A nanobody against a bacterial mitomycin resistance protein

The starting design was a 113-residue nanobody, set against a mitomycin resistance protein from bacteria with its CDRs and part of its framework facing the target. No binder here was made or tested, and both the structures and the binding outcomes are predictions.

Target sequence: MPVAKPESRRLQDLVSVGPAIEAAFHELGIFEVKALIGQDADRLFKRLCQQRRERIDICCRDVFAAAIAQAEDPELPEEARQWWWWSRRRKANQA

Starting nanobody: QVQLQESGGGLVQPGGSLRLSCAASGTEFSLYAMGWYRQAPGKERELVASILRSGFEFYAESVEGRFTISRDNVKNTLYLQMNSLKPEDTAMYYCRDKPEESWGQGTQVTVSS

Numbering runs sequentially along each chain, with no antibody scheme applied. The nanobody met an acidic stretch of the target with basic side chains: R53 in CDR2 formed a salt bridge with target E72, while K98 and R96 in CDR3 paired with target D73 and E75. The binder's framework Y37 also hydrogen-bonded to E75. Nearby, binder L52, F56 and F58 covered a largely nonpolar patch formed by target L76, P77, A80, W85 and W86. In CDR1, Y32 rested on target I37 and A33 on target D73. This design was the first baseline, meaning the best design so far, on which each new trial was built.

Trial 1. The mutation was R to I at position 53, in CDR2, and predicted affinity for the target was reduced. Arginine had lain against target G38 and E72, with a salt bridge to E72 and a hydrogen bond to the backbone of Q39. Isoleucine kept only the packing against E72, and the binder's neighbouring L52 left target L76 and W86 for A69. Losing the polar anchors probably cost more than a new salt bridge between binder E101 and target K5 returned.

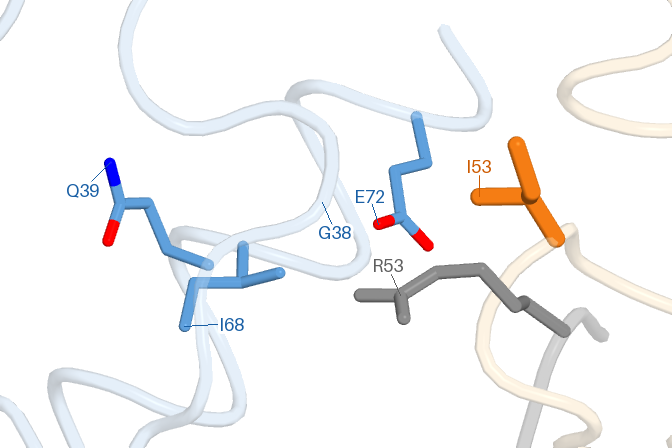
R to I at position 53 beside target G38, Q39, I68 and E72, with the old side chain gray, the new one orange and target residues blue. Throughout, dashed lines are the polar contacts of just the one model drawn; only those that persist from model to model count as bonds in the text.

Trial 2. With F to W at position 58, also in CDR2, modelled affinity went down. Phenylalanine had touched target L76, P77, A80 and W85. Tryptophan gained a hydrogen bond to target E79 but kept only P77 from that group. Binder L52 again left L76 and W86, and R53 lost its bond to the target backbone. In this setting, the larger ring seems to have traded away too much nonpolar contact.

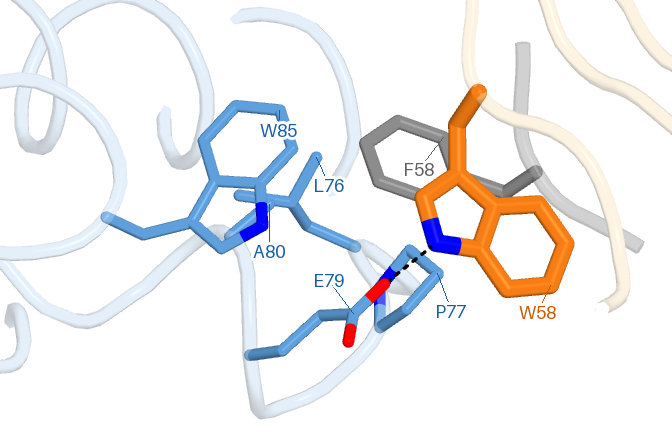
F to W at position 58, with target L76, P77, E79, A80 and W85.

Trial 3. The variant with K to R at position 98, in CDR3, was predicted to bind far less tightly than the baseline. Lysine had leaned against target D73 and formed a salt bridge with it. With arginine, the complex could not be modelled reliably, so there were no new contacts to read. The charge was preserved, which suggests that the slimmer shape of lysine mattered too.

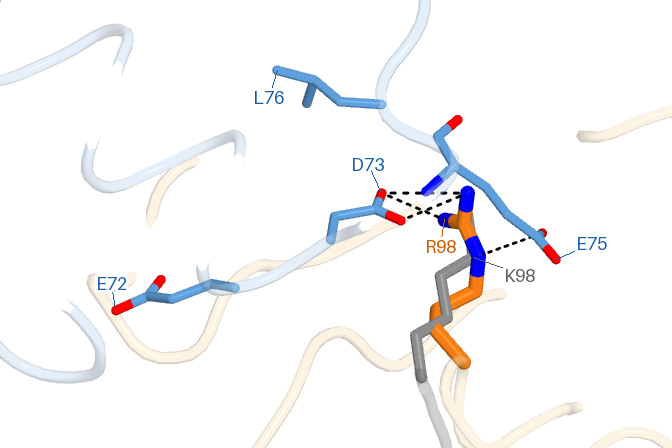
K to R at position 98, with target E72, D73, E75 and L76.

Trial 4. After K to F at position 98, computed affinity was sharply reduced. Again no dependable binding arrangement emerged. Phenylalanine cannot replace the salt bridge to target D73, and a bulky, uncharged ring is plausibly a poor neighbour for so acidic a surface.

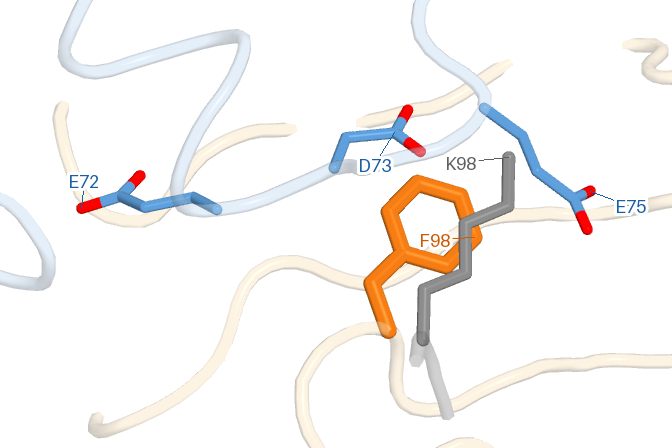
K to F at position 98, with target E72, D73 and E75.

Trial 5. Under R to G at position 53, expected affinity fell. Glycine made a backbone hydrogen bond to target E72, and binder A33 came into contact with the same glutamate. But the salt bridge and the reach to target G38 and Q39 were gone. As in trial 1, the starting arrangement appeared to rely on the long, charged side chain.

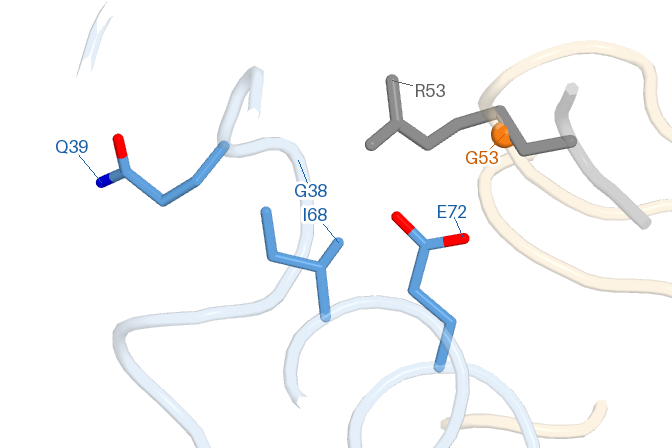
R to G at position 53, with target G38, Q39, I68 and E72.

Trial 6. Changing P to Y at position 99, in CDR3, gave a complex predicted to be less tight than the baseline. Proline had made no lasting contact. Tyrosine lay against target P74 and hydrogen-bonded to E7, R9 and the backbone of A71, while its own backbone bonded to that of target K5. These gains do not explain the result, and they remind us that a busier interface need not be a better one.

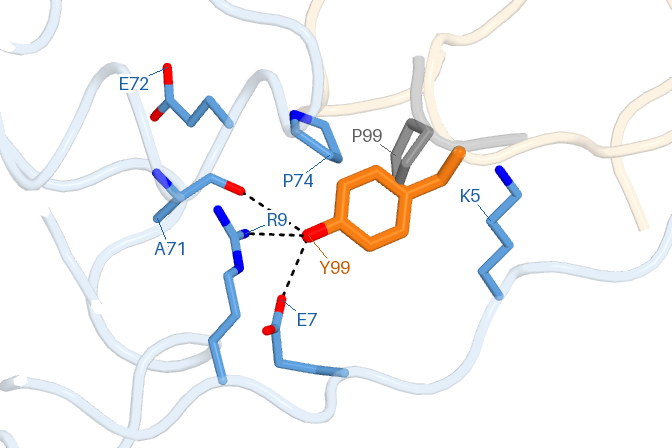
P to Y at position 99, with target K5, E7, R9, A71, E72 and P74.

Trial 7. Four mutations came together: S to R at position 30, L to Y at position 31, R to Y at position 53 and P to E at position 99. Predicted affinity was greatly reduced, and the nanobody could not be placed with confidence. Of the original residues, S30 and P99 had no regular partner and L31 only grazed target E72. Removing the salt bridge from R53 and adding a glutamate near an acidic surface are both plausible costs, but neither was isolated.

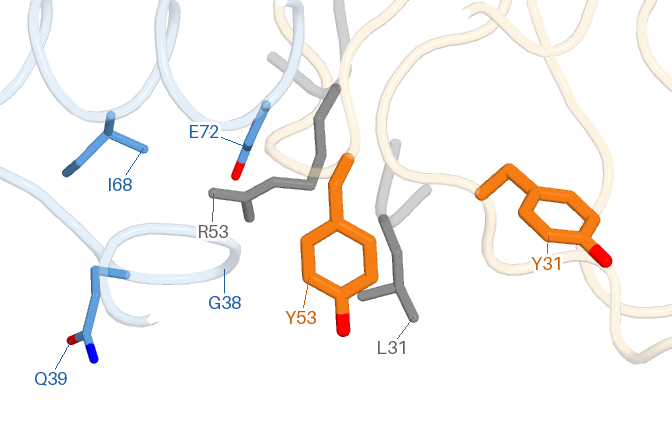
R to Y at position 53 and L to Y at position 31, with target G38, Q39, I68 and E72.

Trial 8. This trial combined A to Y at position 33, L to V at position 52, S to T at position 54 and F to W at position 58. Modelled affinity dropped steeply, leaving no trustworthy structure. Binder A33 had sat against target D73, L52 and F58 had covered the nonpolar patch, and S54 had just brushed target W86. A tyrosine may have been too large for the alanine's place, though the blame cannot be assigned to any one mutation.

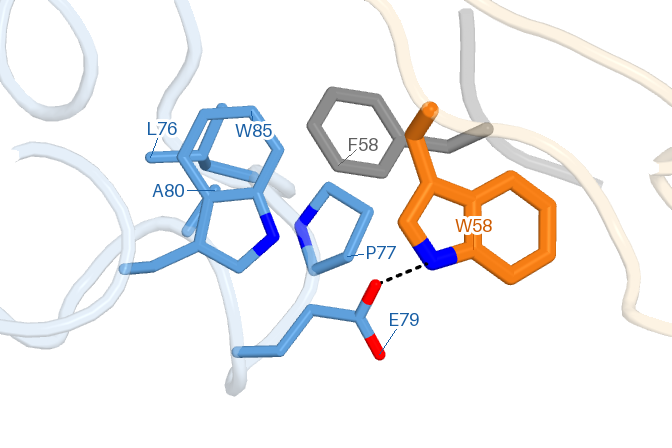
F to W at position 58, with target L76, P77, E79, A80 and W85.

Trial 9. Here the mutations were L to T at position 52, R to I at position 53, E to T at position 57 and F to W at position 58, all in CDR2. The variant was predicted to bind more tightly than the baseline. The nanobody shifted on the target. Where leucine had touched target L76 and W86, T52 lay against E72 and hydrogen-bonded to it. Binder I53 rested on that glutamate too, without arginine's salt bridge, and S54 bonded to it as well. T57 made a backbone hydrogen bond to target R89, where glutamate had had no steady partner. W58 bonded to target E79 and lay along P77, E79 and W85, while binder F56 picked up L76. The bond from binder Y37 to target E75 was lost.

Notice that I53 and W58 had each been unfavorable alone. The shifted arrangement may have suited them better, with hydroxyl groups now satisfying E72, but the credit belongs to the set. All four mutations were carried forward as the new baseline.

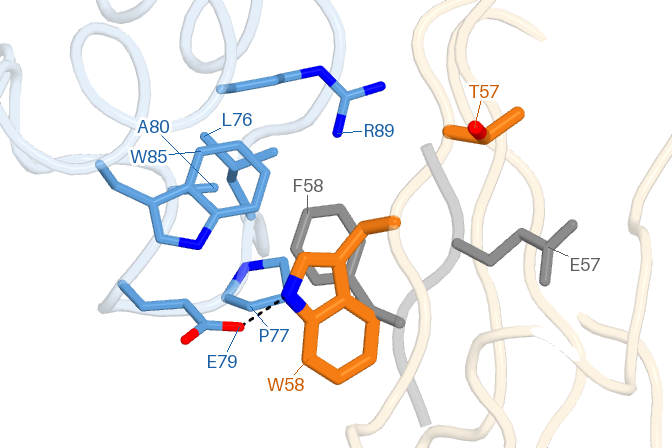
F to W at position 58 and E to T at position 57, with target L76, P77, E79, A80, W85 and R89.

Trial 10. After E to V at position 28, F to T at position 29, I to R at position 53 and T to D at position 57, computed affinity was reduced. The two CDR1 positions had no sustained contact before or after. D57 replaced the backbone bond to target R89 with a salt bridge, but the restored arginine only skimmed target E72. The nanobody shifted, separating its F56 from target L76 and its K98 and P99 from E75. Those losses may have outweighed the gains, which included new contacts from binder Y32 and A33.

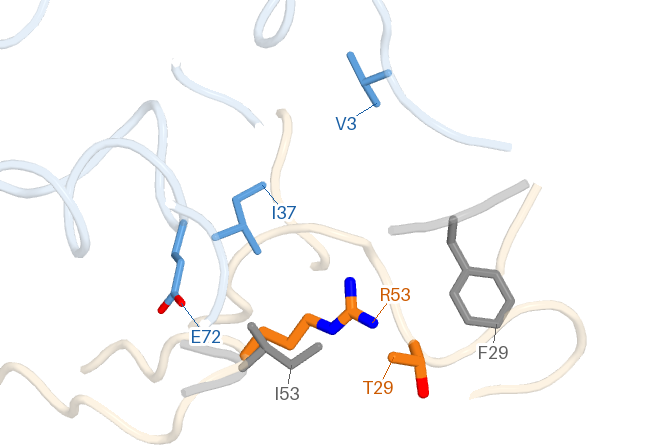
I to R at position 53 and F to T at position 29, with target V3, I37 and E72.

Trial 11. Under S to Q at position 30, Y to Q at position 32, F to Y at position 56 and P to V at position 99, expected affinity went down. The nanobody bound in a different orientation. Position 30 lost its faint touch on target P2, and position 32 left target A4 and I37 to hover near W85 and R89. Position 56 moved from target L76, A80, W85 and W86 to D73, P74 and E75, while position 99 went from P74 and E75 to W85 and R89. Giving up the aromatic contacts of Y32 and F56 is a likely cost, although no single cause was separated out.

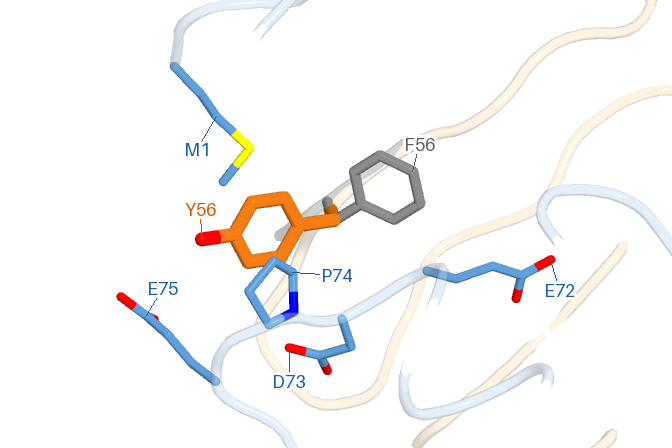
F to Y at position 56, with the old binder laid onto the new pose beside target M1, E72, D73, P74 and E75.

Trial 12. With P to T at position 99, the complex was predicted to be tighter than the baseline. Proline had by now been resting on target P74 and E75, whereas threonine made only a glancing contact with E72. Elsewhere, binder Y37 regained its hydrogen bond to E75, and binder E101 formed a salt bridge with target K5, despite also nearing the like-charged E75. The benefit was probably indirect: a small residue without proline's ring may have let CDR3 settle better. T99 joined the baseline.

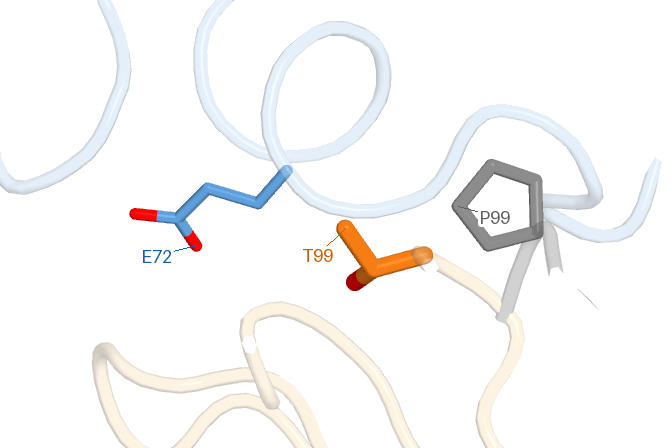
P to T at position 99, with the old binder laid onto the new pose beside target E72.

Trial 13. After I to A at position 53, predicted affinity was much reduced. Alanine still touched target E72, and binder S54 gained a backbone bond to it. However, binder Y32 came off target I37, and binder Y37 lost its bond to E75. Side-chain bulk at position 53 may therefore have helped to seat the rest of the interface.

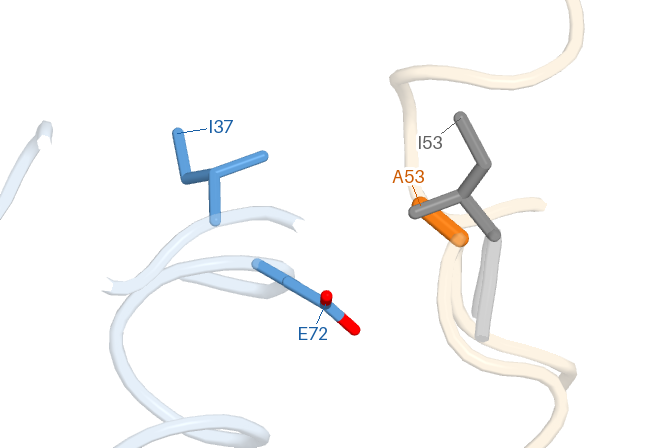
I to A at position 53, with target I37 and E72.

Trial 14. Under T to E at position 52, modelled affinity fell heavily. Threonine had hydrogen-bonded to target E72. Glutamate pressed against target A69, E72 and D73, bringing its negative charge close to both acids. Binder F56 lost target L76 and A80, and the bond from Y37 to target E75 disappeared. Charge repulsion in place of a hydrogen bond is the natural explanation.

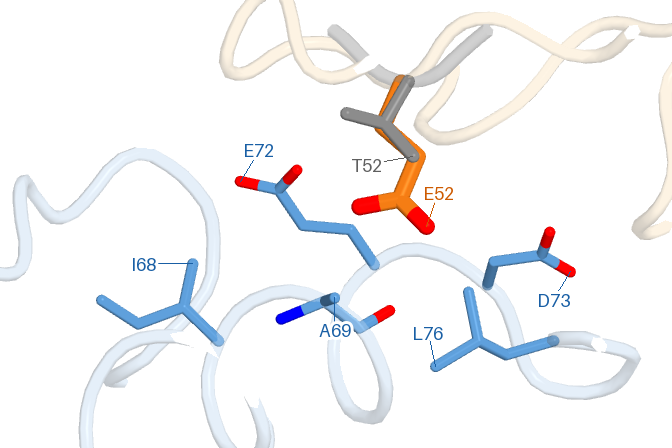
T to E at position 52, with target I68, A69, E72, D73 and L76.

Trial 15. The variant with A to E at position 33, in CDR1, was predicted to bind much less tightly than the baseline. Alanine had fitted against target D73. With glutamate, the nanobody took up another orientation, and the new side chain still ended up near the like charge of target E72. Both size and charge probably counted against it.

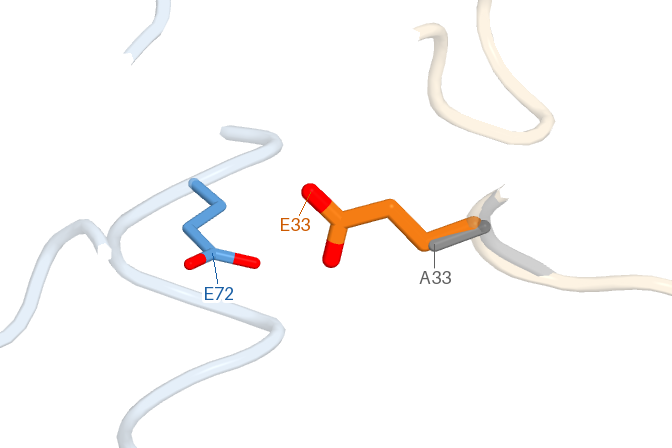
A to E at position 33, with the old binder laid onto the new pose beside target E72.

Trial 16. After A to V at position 33, computed affinity was greatly reduced. Valine kept the contact with target D73 and added E72, to which the backbones of binder I53 and S54 also bonded. Yet binder Y32 lost target I37, Y37 lost E75 and F56 lost L76. Since even an uncharged, modestly larger residue fared badly, there seemed to be little spare room here.

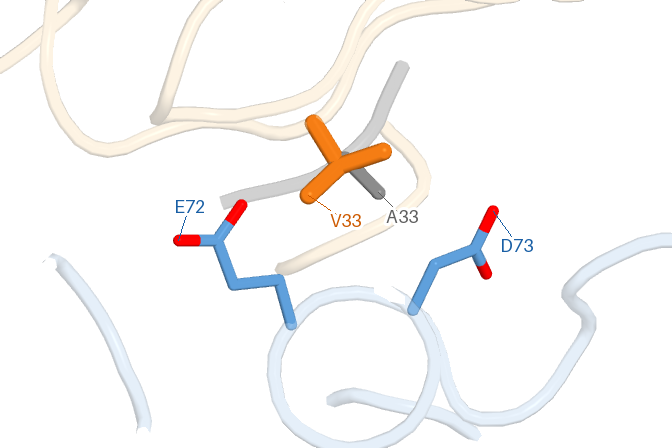
A to V at position 33, with target E72 and D73.

The best design overall came from trial 12, carrying T52, I53, T57, W58 and T99. It was predicted to bind far better than the start, with a confidently modelled interface.

Final nanobody: QVQLQESGGGLVQPGGSLRLSCAASGTEFSLYAMGWYRQAPGKERELVASITISGFTWYAESVEGRFTISRDNVKNTLYLQMNSLKPEDTAMYYCRDKTEESWGQGTQVTVSS

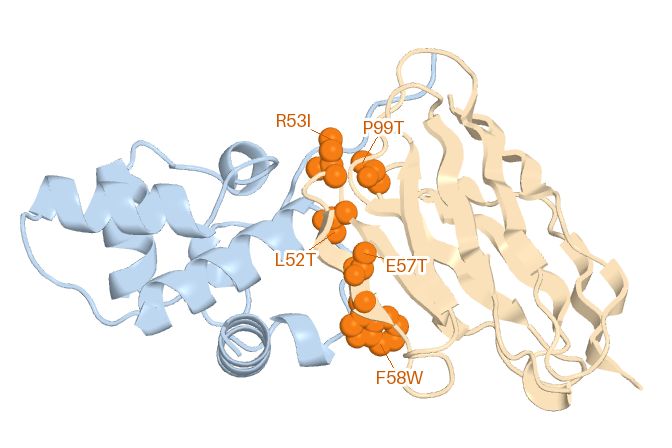
The whole final complex, with the target pale blue, the binder pale orange and the side chains that differ from the start as orange spheres.

So what does this target want? The predictions favor a binder that satisfies the target's acidic E72, D73 and E75. Against E72, that means hydroxyl side chains at binder positions 52 and 54, with isoleucine between them at 53. Against D73, it means lysine at 98 and a residue as small as alanine at 33. E75 is served by binder R96 and Y37. Aromatic residues cover the nonpolar surfaces: F56 on target L76, A80, W85 and W86, W58 on target P77 and W85 with a hydrogen bond to E79, and Y32 on target I37. Threonine is favored over proline at 99, apparently for its effect on nearby contacts. The predictions argue against negative charge at 33 or 52, extra bulk at 33, a very small residue at 53 and replacing the lysine at 98, even with arginine. They also favor treating CDR2 as a unit, since I53 and W58 appeared in a better design only together with T52 and T57.